# Tuning a nanobody against a plant yippee-like protein

The surface this binder covers on Protein yippee-like, from flowering plants (Mesangiospermae), is a patch of strands and neighbouring loops. It presents isoleucine and phenylalanine side chains beside a cysteine-rich loop, with charged residues toward one edge.

Target sequence: MGRIFLVELDGRVYKCKFCGSHLALADDLVSKSFHCRRGKAYLFNIVVNIIVGAQEERMMLSGMHTVADIFCCCCGQIVGWKYEAAHDKSQKYKEGKFVLERGRIVDGAESEFYLDTRPSMSDNEDA

Starting nanobody (VHH): EVQLVESGGGVVQPGGSLRLSCAASGFTIRDYFMYWYRQAAGIERELIASITIYGNTAYVDSVKGRFTISRDNSENTMYLQMNSLRAEDTGLYYCAALSPLSRRRPDPDYAYWGQGTLVTVSS

Modelled complex:
């Protein structure tokens, strides 16, 4: 059985909707104002636990970009795309950044770091 | 020509087991993410299990612990072992294959699909 080591993020995270793998910190969110054919999308500085696919030129409302789809490395579901290049100078701020599709992620408010502590054995009776 | 052919579906009682097969031709499954989807009547097709090129597996909560996805690269075949079947598992089961490195196609799923095999769980 092969194993991979996933990055575990500390803080408020966005997770893959299918498998729950950590994808991005809320602190790395740049914008919630992106869209694609499948719905709303969020721009992030950094996304982890992904495989970057083949590059493709894509005409977007903001102009021509070179992008690559990105996939959750744990379950293989497409989760968004990476901007490899923006052809218009006004769009260059996107280069190297990642988009996660809102329909492919969940807000991990309950993914705060915590220890798995059983209730104390001395106080776990019906009080 | 690329083909995925599912087999192994049938009628089974609750609590029973089935093993589905997805035989691939025209490509080598080793280089592909492989998936099982399920479609019940009146419901959109849902992803239930996946296996990556690295061998990582993932499952939707409703099948965890009961279903096991696997692949045999020497037979170019993926499997779904389904145990402890329930009436809710009734549906048409599809396999799908996706290379993360293949060229972009206009298909929004970027996958090759089989035609499906029917599983009916009834008492």
């Amino acid at each position: 059985m092969g194993r991979i080591f996933l990055v575990e993020l500390d803080g408020r995270v966005y997770k893959c909707k299918f498998c729950g793998s950590h994808l991005a910190l809320a602190d790395d969110l740049v914008s919630k104002s992106f869209h694609c054919r499948r719905g709303k999308a969020y721009l992030f500085n950094i996304v982890v636990n992904i495989i970057v696919g083949a590059q493709e030129e894509r005409m977007m409302l903001s102009g021509m970009h070179t992008v690559a789809d990105i996939f959750c490395c744990c379950c293989g579901q497409i989760v968004g795309w990476k901007y490899e290049a923006a052809h218009d100078k006004s769009q260059k701020y996107k280069e190297g950044k990642f988009v996660l599709e809102r329909g492919r992620i969940v807000d991990g408010a309950e993914s705060e770091f915590y220890l798995d502590t059983r209730p104390s054995m001395s106080d776990n009776e019906d009080a | 020509e690329v083909q995925l052919v599912e087999s192994g579906g049938g009628v089974v009682q609750p609590g029973g087991s089935l093993r589905l097969s997805c035989a691939a031709s025209g490509f080598t499954i080793r280089d592909y993410f492989m998936y099982w989807y399920r479609q019940a009547a009146g419901i959109e097709r849902e992803l239930i299990a996946s296996i990556t090129i690295y061998g990582n597996t993932a499952y939707v909560d409703s099948v965890k612990g009961r279903f096991t996805i696997s692949r045999d690269n020497s037979e170019n075949t993926m499997y779904l072992q389904m145990n402890s079947l329930r009436a809710e598992d009734t549906g048409l089961y599809y396999c799908a294959a996706l290379s993360p490195l293949s060229r972009r196609r206009p298909d929004p799923d970027y996958a090759y699909w089989g035609q499906g095999t029917l599983v009916t769980v009834s008492s």

Structures and binding outcomes here all come from computed predictions of the interface, with nothing measured. Residues are numbered sequentially along each chain, not by an antibody scheme.

All three of the nanobody's binding loops, or CDRs, take part at the start. In CDR1, Phe33 rests against target Ile51, Phe71 and Gly76, and Tyr35 hydrogen-bonds to the target backbone. CDR2 lies along target Ile4, Cys74 and Cys75, while CDR3 reaches target Asp69, Phe71 and Ile78. Each trial mutates the template, meaning the best design so far, and is compared with it.

## Trial 1: Tyr110 to Glu

Mutating Tyr110 to Glu in CDR3 reduces predicted binding. The tyrosine lies against target Ile78, and the variant has no reliable pose. A charged carboxylate is probably a poor replacement for a ring beside that hydrophobic side chain.

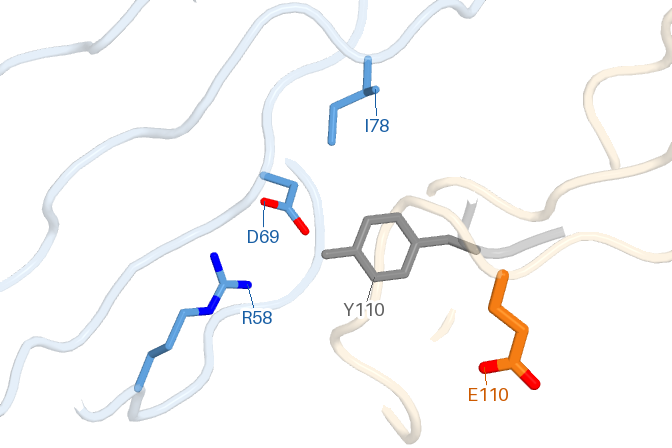
Binder Tyr110 to Glu near target Arg58, Asp69 and Ile78, with the old side chain gray, the new one orange and target residues blue. Only one of the repeated predictions is pictured each time, with dashes for its possible hydrogen bonds; the text counts only contacts that most of the models share.

## Trial 2: Tyr59 to Trp

Changing Tyr59 to Trp in CDR2 is predicted to diminish binding. The tyrosine only grazes target Phe18, and the variant cannot be placed with confidence, so the contacts do not explain the loss.

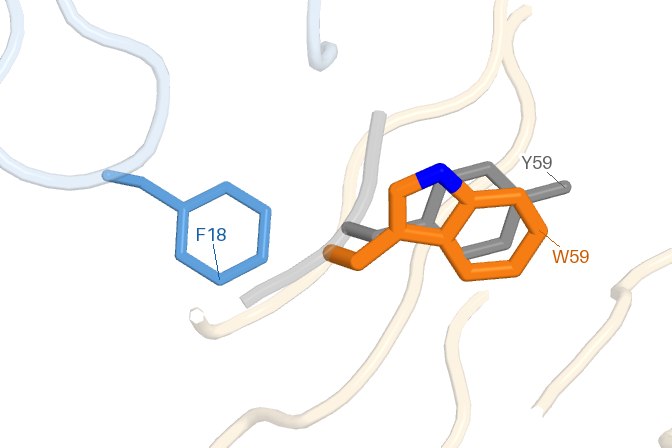
Binder Tyr59 to Trp beside target Phe18.

## Trial 3: Thr52 to Asp and Tyr110 to Pro

With Thr52 to Asp in CDR2 and Tyr110 to Pro in CDR3, predicted binding is reduced. The original residues touch target Cys75 and Ile78, respectively, and the variant's pose is uncertain. Aspartate may bury a charge and proline may distort CDR3, but their effects cannot be separated.

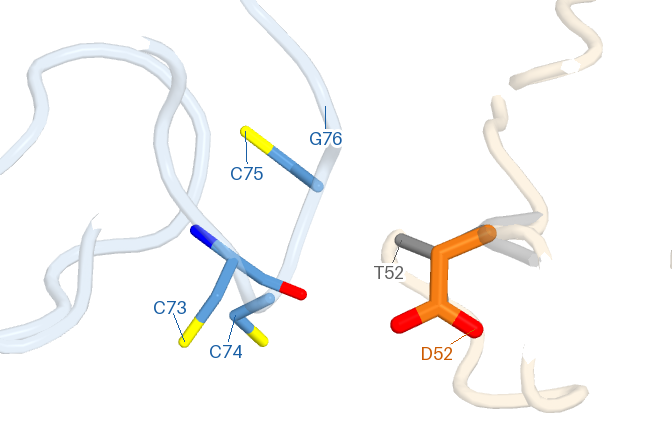
Binder Thr52 to Asp, laid onto the template's pose, with target Cys73, Cys74, Cys75 and Gly76.

## Trial 4: Pro100 to Tyr

Predicted binding is reduced when CDR3 takes the mutation Pro100 to Tyr. Proline sits against target Phe71 and also restricts its own loop's backbone. No dependable pose emerges with tyrosine, which may be too bulky or leave the loop too loose.

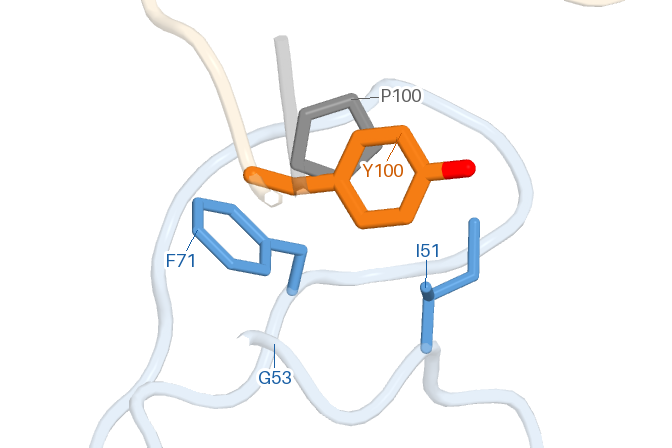
Binder Pro100 to Tyr near target Ile51, Gly53 and Phe71.

## Trial 5: Tyr35 to Leu and Arg104 to His

Together, Tyr35 to Leu in CDR1 and Arg104 to His in CDR3 are predicted to diminish binding. Tyr35 rests on target Gly76 and hydrogen-bonds to its backbone. Arg104 forms a salt bridge with target Asp69, despite lying near the positive target Arg58.

The variant's placement is unreliable. Leucine has no hydroxyl and histidine is short and mostly neutral, so either mutation could cost a polar interaction.

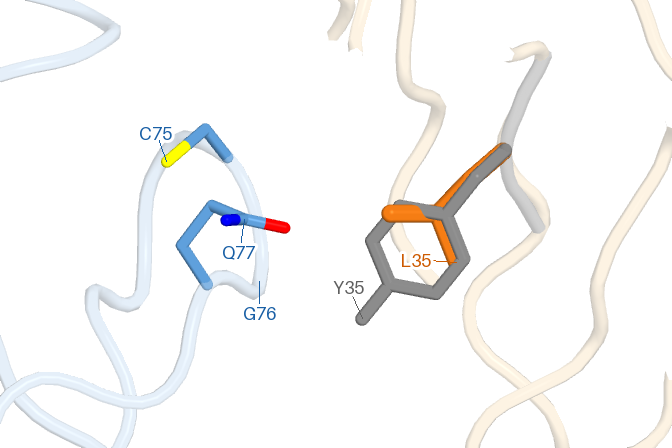
Binder Tyr35 to Leu, laid onto the template's pose, with target Cys75, Gly76 and Gln77.

## Trial 6: Asn56 to Leu

Mutating Asn56 to Leu in CDR2 improves predicted binding. Asparagine touches target Ile4 and Cys74, while leucine touches just Cys74 in this model. Elsewhere, binder Arg105 gains a salt bridge with target Asp69.

Leucine plausibly suits these nonpolar neighbours because it is easier to bury than an amide, which must give up hydrogen bonds to water. The new salt bridge may also contribute. Leu56 is carried into the template.

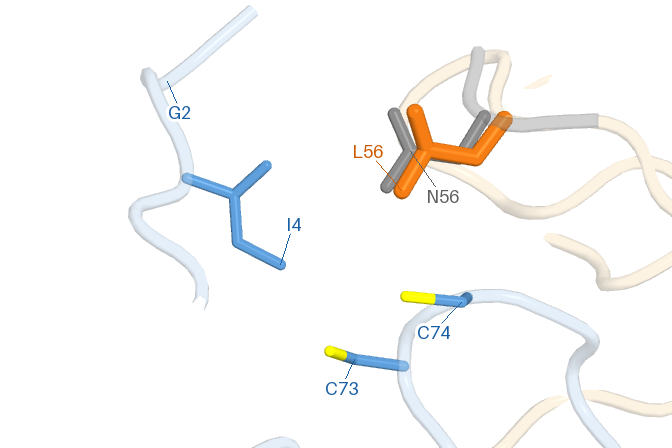
Binder Asn56 to Leu among target Gly2, Ile4, Cys73 and Cys74.

## Trial 7: Ala58 to Tyr

The CDR2 mutation Ala58 to Tyr is predicted to diminish binding sharply. Alanine's methyl group fits against target Phe18 and Cys75, and the tyrosine variant finds no convincing pose. The likely reason is lack of room: a small residue at an interface may already fill the available space.

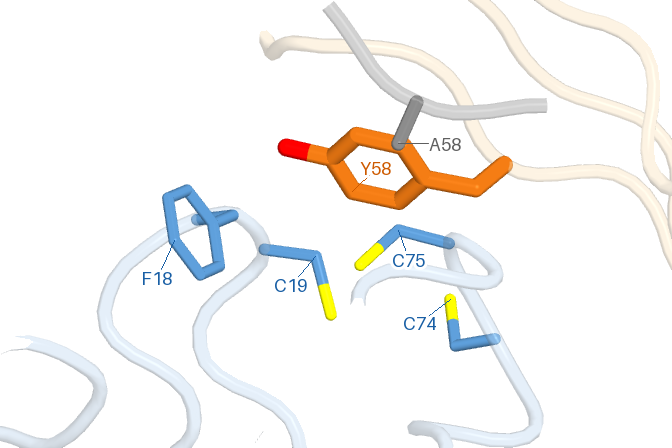
Binder Ala58 to Tyr near target Phe18, Cys19, Cys74 and Cys75.

## Trial 8: Phe33 to Val

With Phe33 to Val in CDR1, predicted binding is greatly reduced. The phenyl ring spans target Ile51, Phe71 and Gly76, linking the strands to the cysteine-rich loop. The variant cannot be positioned reliably. Valine is also hydrophobic, but is probably too short to cover that span.

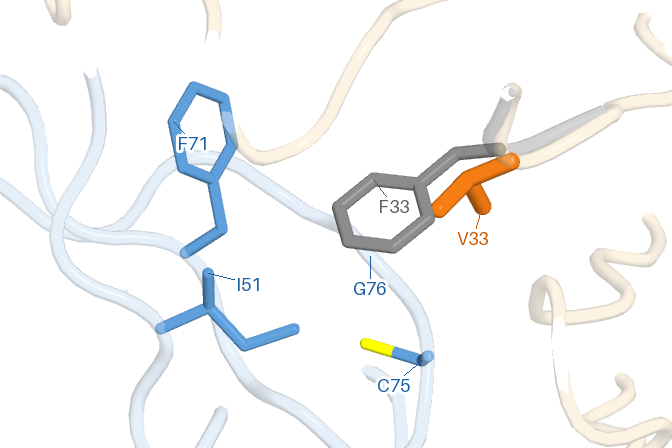
Binder Phe33 to Val, laid onto the template's pose, with target Ile51, Phe71, Cys75 and Gly76.

## Trial 9: Ala58 to Trp and Pro100 to Tyr

Combining Ala58 to Trp with Pro100 to Tyr strongly reduces predicted binding. In this template, Ala58 meets target Phe18 and Cys75, while Pro100 touches target Ile51 and Phe71 and shares a backbone hydrogen bond with target Ala54. No trustworthy pose results. Each position has already fared badly with a large ring on its own, so both may be crowded here.

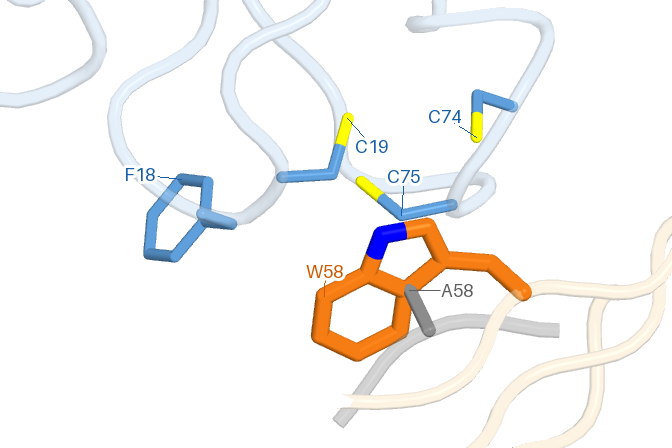
Binder Ala58 to Trp near target Phe18, Cys19, Cys74 and Cys75.

## Trial 10: Tyr35 to Lys

Changing Tyr35 to Lys is predicted to diminish binding greatly. Tyrosine offers target Gly76 both a surface to lie against and a hydrogen bond to its backbone. The lysine variant's pose is unresolved. Lysine can donate hydrogen bonds, but its flexible, charged chain probably cannot stand in for a rigid ring with a well-placed hydroxyl.

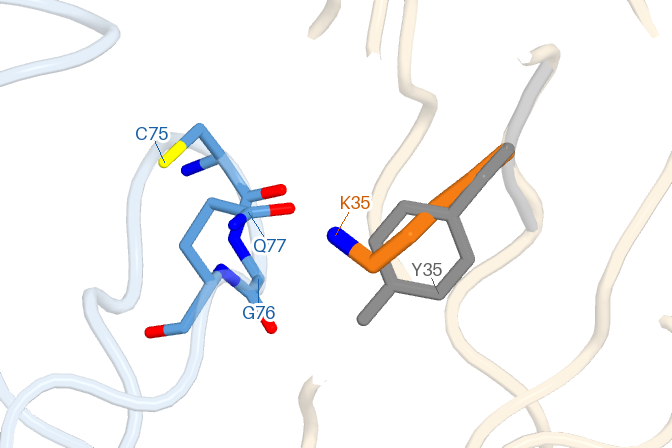
Binder Tyr35 to Lys, laid onto the template's pose, with target Cys75, Gly76 and Gln77.

## Trial 11: Arg103 to Pro

The CDR3 mutation Arg103 to Pro is predicted to boost binding. Arginine touches target Ala54 and hydrogen-bonds to the backbone of target Gln55. Proline makes no consistent contact, and the salt bridge from binder Arg105 to target Asp69 disappears too.

The contacts therefore do not explain the gain. Proline may stiffen the loop in a useful shape, or removing a charge may ease repulsion in a run of arginines. Pro103 joins Leu56 in the template.

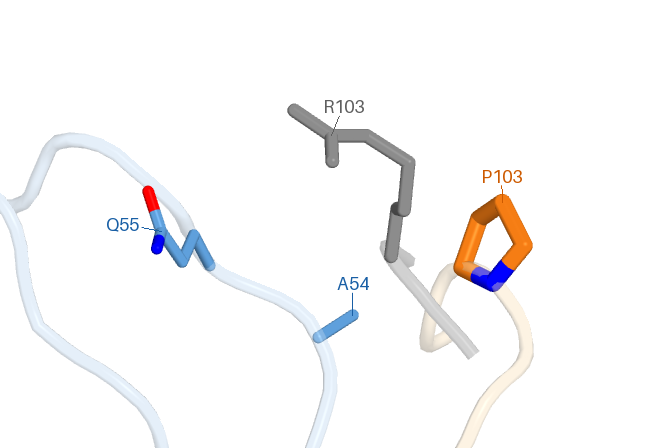
Binder Arg103 to Pro beside target Ala54 and Gln55.

## Trial 12: Tyr54 to Ala

Predicted binding is essentially unchanged by Tyr54 to Ala in CDR2. Tyrosine reaches target Met1, Ile4 and Ile51, whereas alanine keeps only Ile4. Meanwhile, binder Asp107 comes into contact with target Arg38. The ring may contribute little, or the new contact may offset its loss. The template keeps Tyr54.

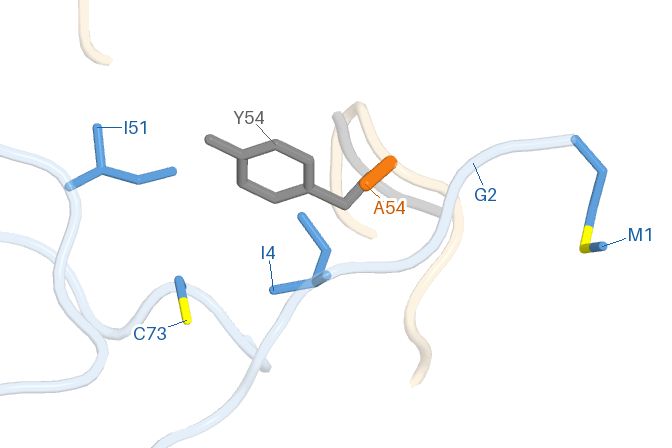
Binder Tyr54 to Ala with target Met1, Gly2, Ile4, Ile51 and Cys73.

## Trial 13: Pro106 to Ser and Ala111 to Glu

With Pro106 to Ser and Ala111 to Glu, both in CDR3, predicted binding is improved. Neither original residue contacts the target consistently, nor does Glu111, but Ser106 hydrogen-bonds to target Glu56. Binder Pro103 now rests on that same glutamate, and the backbone of binder Arg104 hydrogen-bonds to it. On the other hand, Arg104 approaches the positive target Arg38, and binder Tyr54 loses target Met1.

A loop settling around Glu56 is a reasonable explanation, though neither mutation is tested alone. Both enter the template.

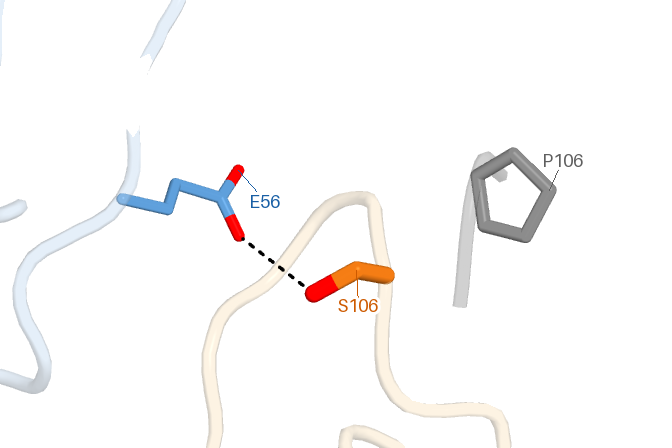
Binder Pro106 to Ser beside target Glu56, with the old binder laid onto the new pose.

## Trial 14: Pro100 to Leu

Mutating Pro100 to Leu greatly reduces predicted binding. Leucine still touches target Phe71, but the backbone hydrogen bond with target Ala54 is gone. Binder Phe33, Thr52 and Tyr54 lose target Phe71, Cys75 and Ile51, respectively, although binder Arg105 regains its salt bridge with target Asp69.

Taken with the tyrosine variants, this suggests that compact, rigid proline helps the surrounding interface seat properly.

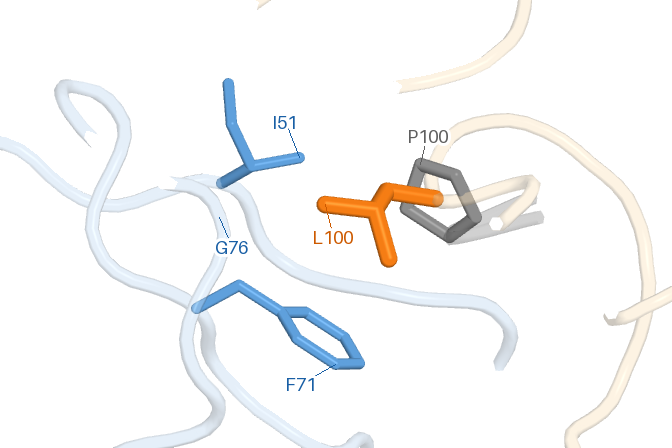
Binder Pro100 to Leu near target Ile51, Phe71 and Gly76.

## Trial 15: Phe33 to Trp

Changing Phe33 to Trp is predicted to diminish binding strongly. Tryptophan keeps target Ile51 and Gly76 but trades target Phe71 for Cys73 and Cys75. Binder Tyr54 also loses target Ile51, and binder Leu56 loses target Cys74. The larger ring seems to displace its neighbours. Since valine also fares badly, this position appears to need a close match in size and shape.

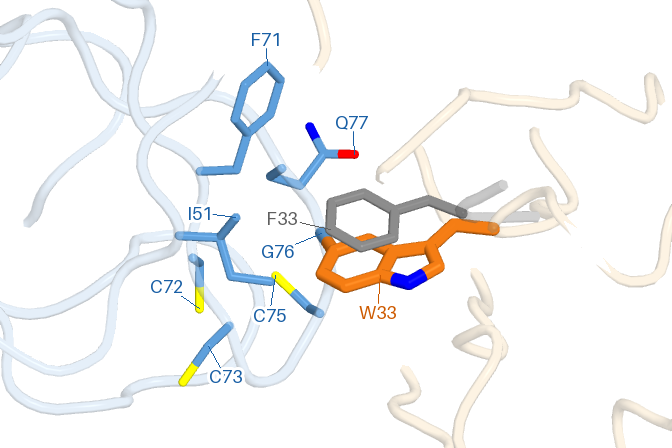
Binder Phe33 to Trp among target residues including Ile51, Phe71, Cys73, Cys75 and Gly76.

## Trial 16: Leu56 to Asn and Arg105 to Pro

When Leu56 to Asn is paired with Arg105 to Pro, predicted binding is greatly reduced. Leu56 by now touches both Ile4 and Cys74 of the target. Arg105 lies against target Glu56 and the like-charged Arg58, hydrogen-bonds through its own backbone to Glu56, and bonds to the backbone of target Asp126.

The variant has no credible pose. Asparagine undoes an earlier gain, and proline lacks the backbone NH that presumably bonds to Glu56, so both may contribute.

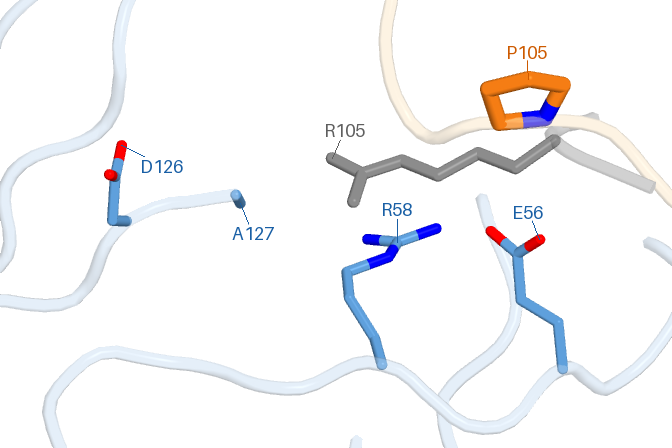
Binder Arg105 to Pro near target Glu56, Arg58, Asp126 and Ala127.

## Trial 17: Ser50 to Leu

The CDR2 mutation Ser50 to Leu sharply reduces predicted binding. Serine hydrogen-bonds to the backbone of target Cys75, and the leucine variant cannot be placed with any certainty. Leucine's side chain cannot make that bond and probably crowds the cysteine-rich loop as well.

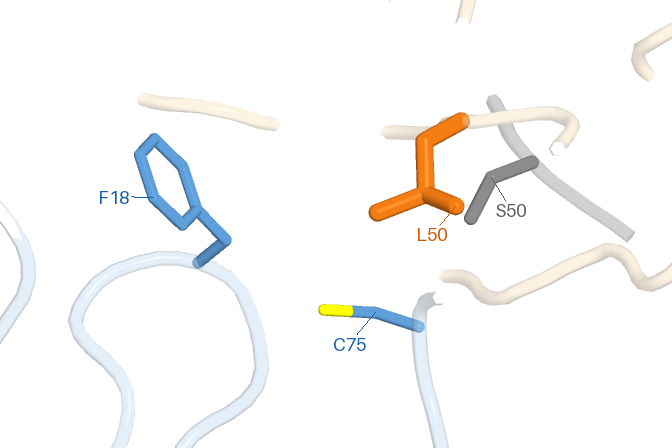
Binder Ser50 to Leu beside target Phe18 and Cys75.

## The resulting design

The best design is the template from trial 13, carrying Asn56 to Leu, Arg103 to Pro, Pro106 to Ser and Ala111 to Glu. Its predicted binding is greatly improved over the start, and its interface is modelled with moderate confidence.

Final nanobody: EVQLVESGGGVVQPGGSLRLSCAASGFTIRDYFMYWYRQAAGIERELIASITIYGLTAYVDSVKGRFTISRDNSENTMYLQMNSLRAEDTGLYYCAALSPLSPRRSDPDYEYWGQGTLVTVSS

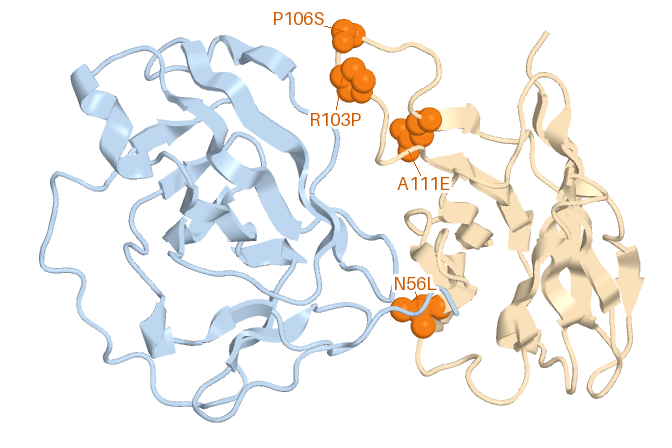
The final complex, with the target pale blue, the binder pale orange and side chains that differ from the start as orange spheres.

## What this target wants from a binder

The predictions favor a closely fitted core. Binder position 33 suits a phenylalanine spanning target Ile51, Phe71 and Gly76, and position 100 a compact proline against target Phe71. Binder Tyr35 and Ser50 supply hydroxyls to the backbone of the cysteine-rich loop, while a small Ala58 fits against target Phe18 and Cys75. Tyrosine is also preferred at binder position 110, beside the target's hydrophobic residues.

Around that core, the predictions favor hydrophobic leucine at binder position 56 and a CDR3 carrying Pro103 and the Ser106 and Glu111 pair. That loop engages target Glu56 through Ser106 and the backbones of Arg104 and Arg105, with Arg104 also bridging to target Asp69. The ring at binder position 54 appears dispensable.

They disfavor added bulk at binder positions 50, 58 and 100, a smaller or larger side chain at 33, and a charge in place of Tyr35 or Tyr110. Tryptophan at 59 is also unfavorable, for unclear reasons. Aspartate at 52, leucine at 35, histidine at 104 and proline at 105 or 110 deserve caution, although each appears only alongside another mutation.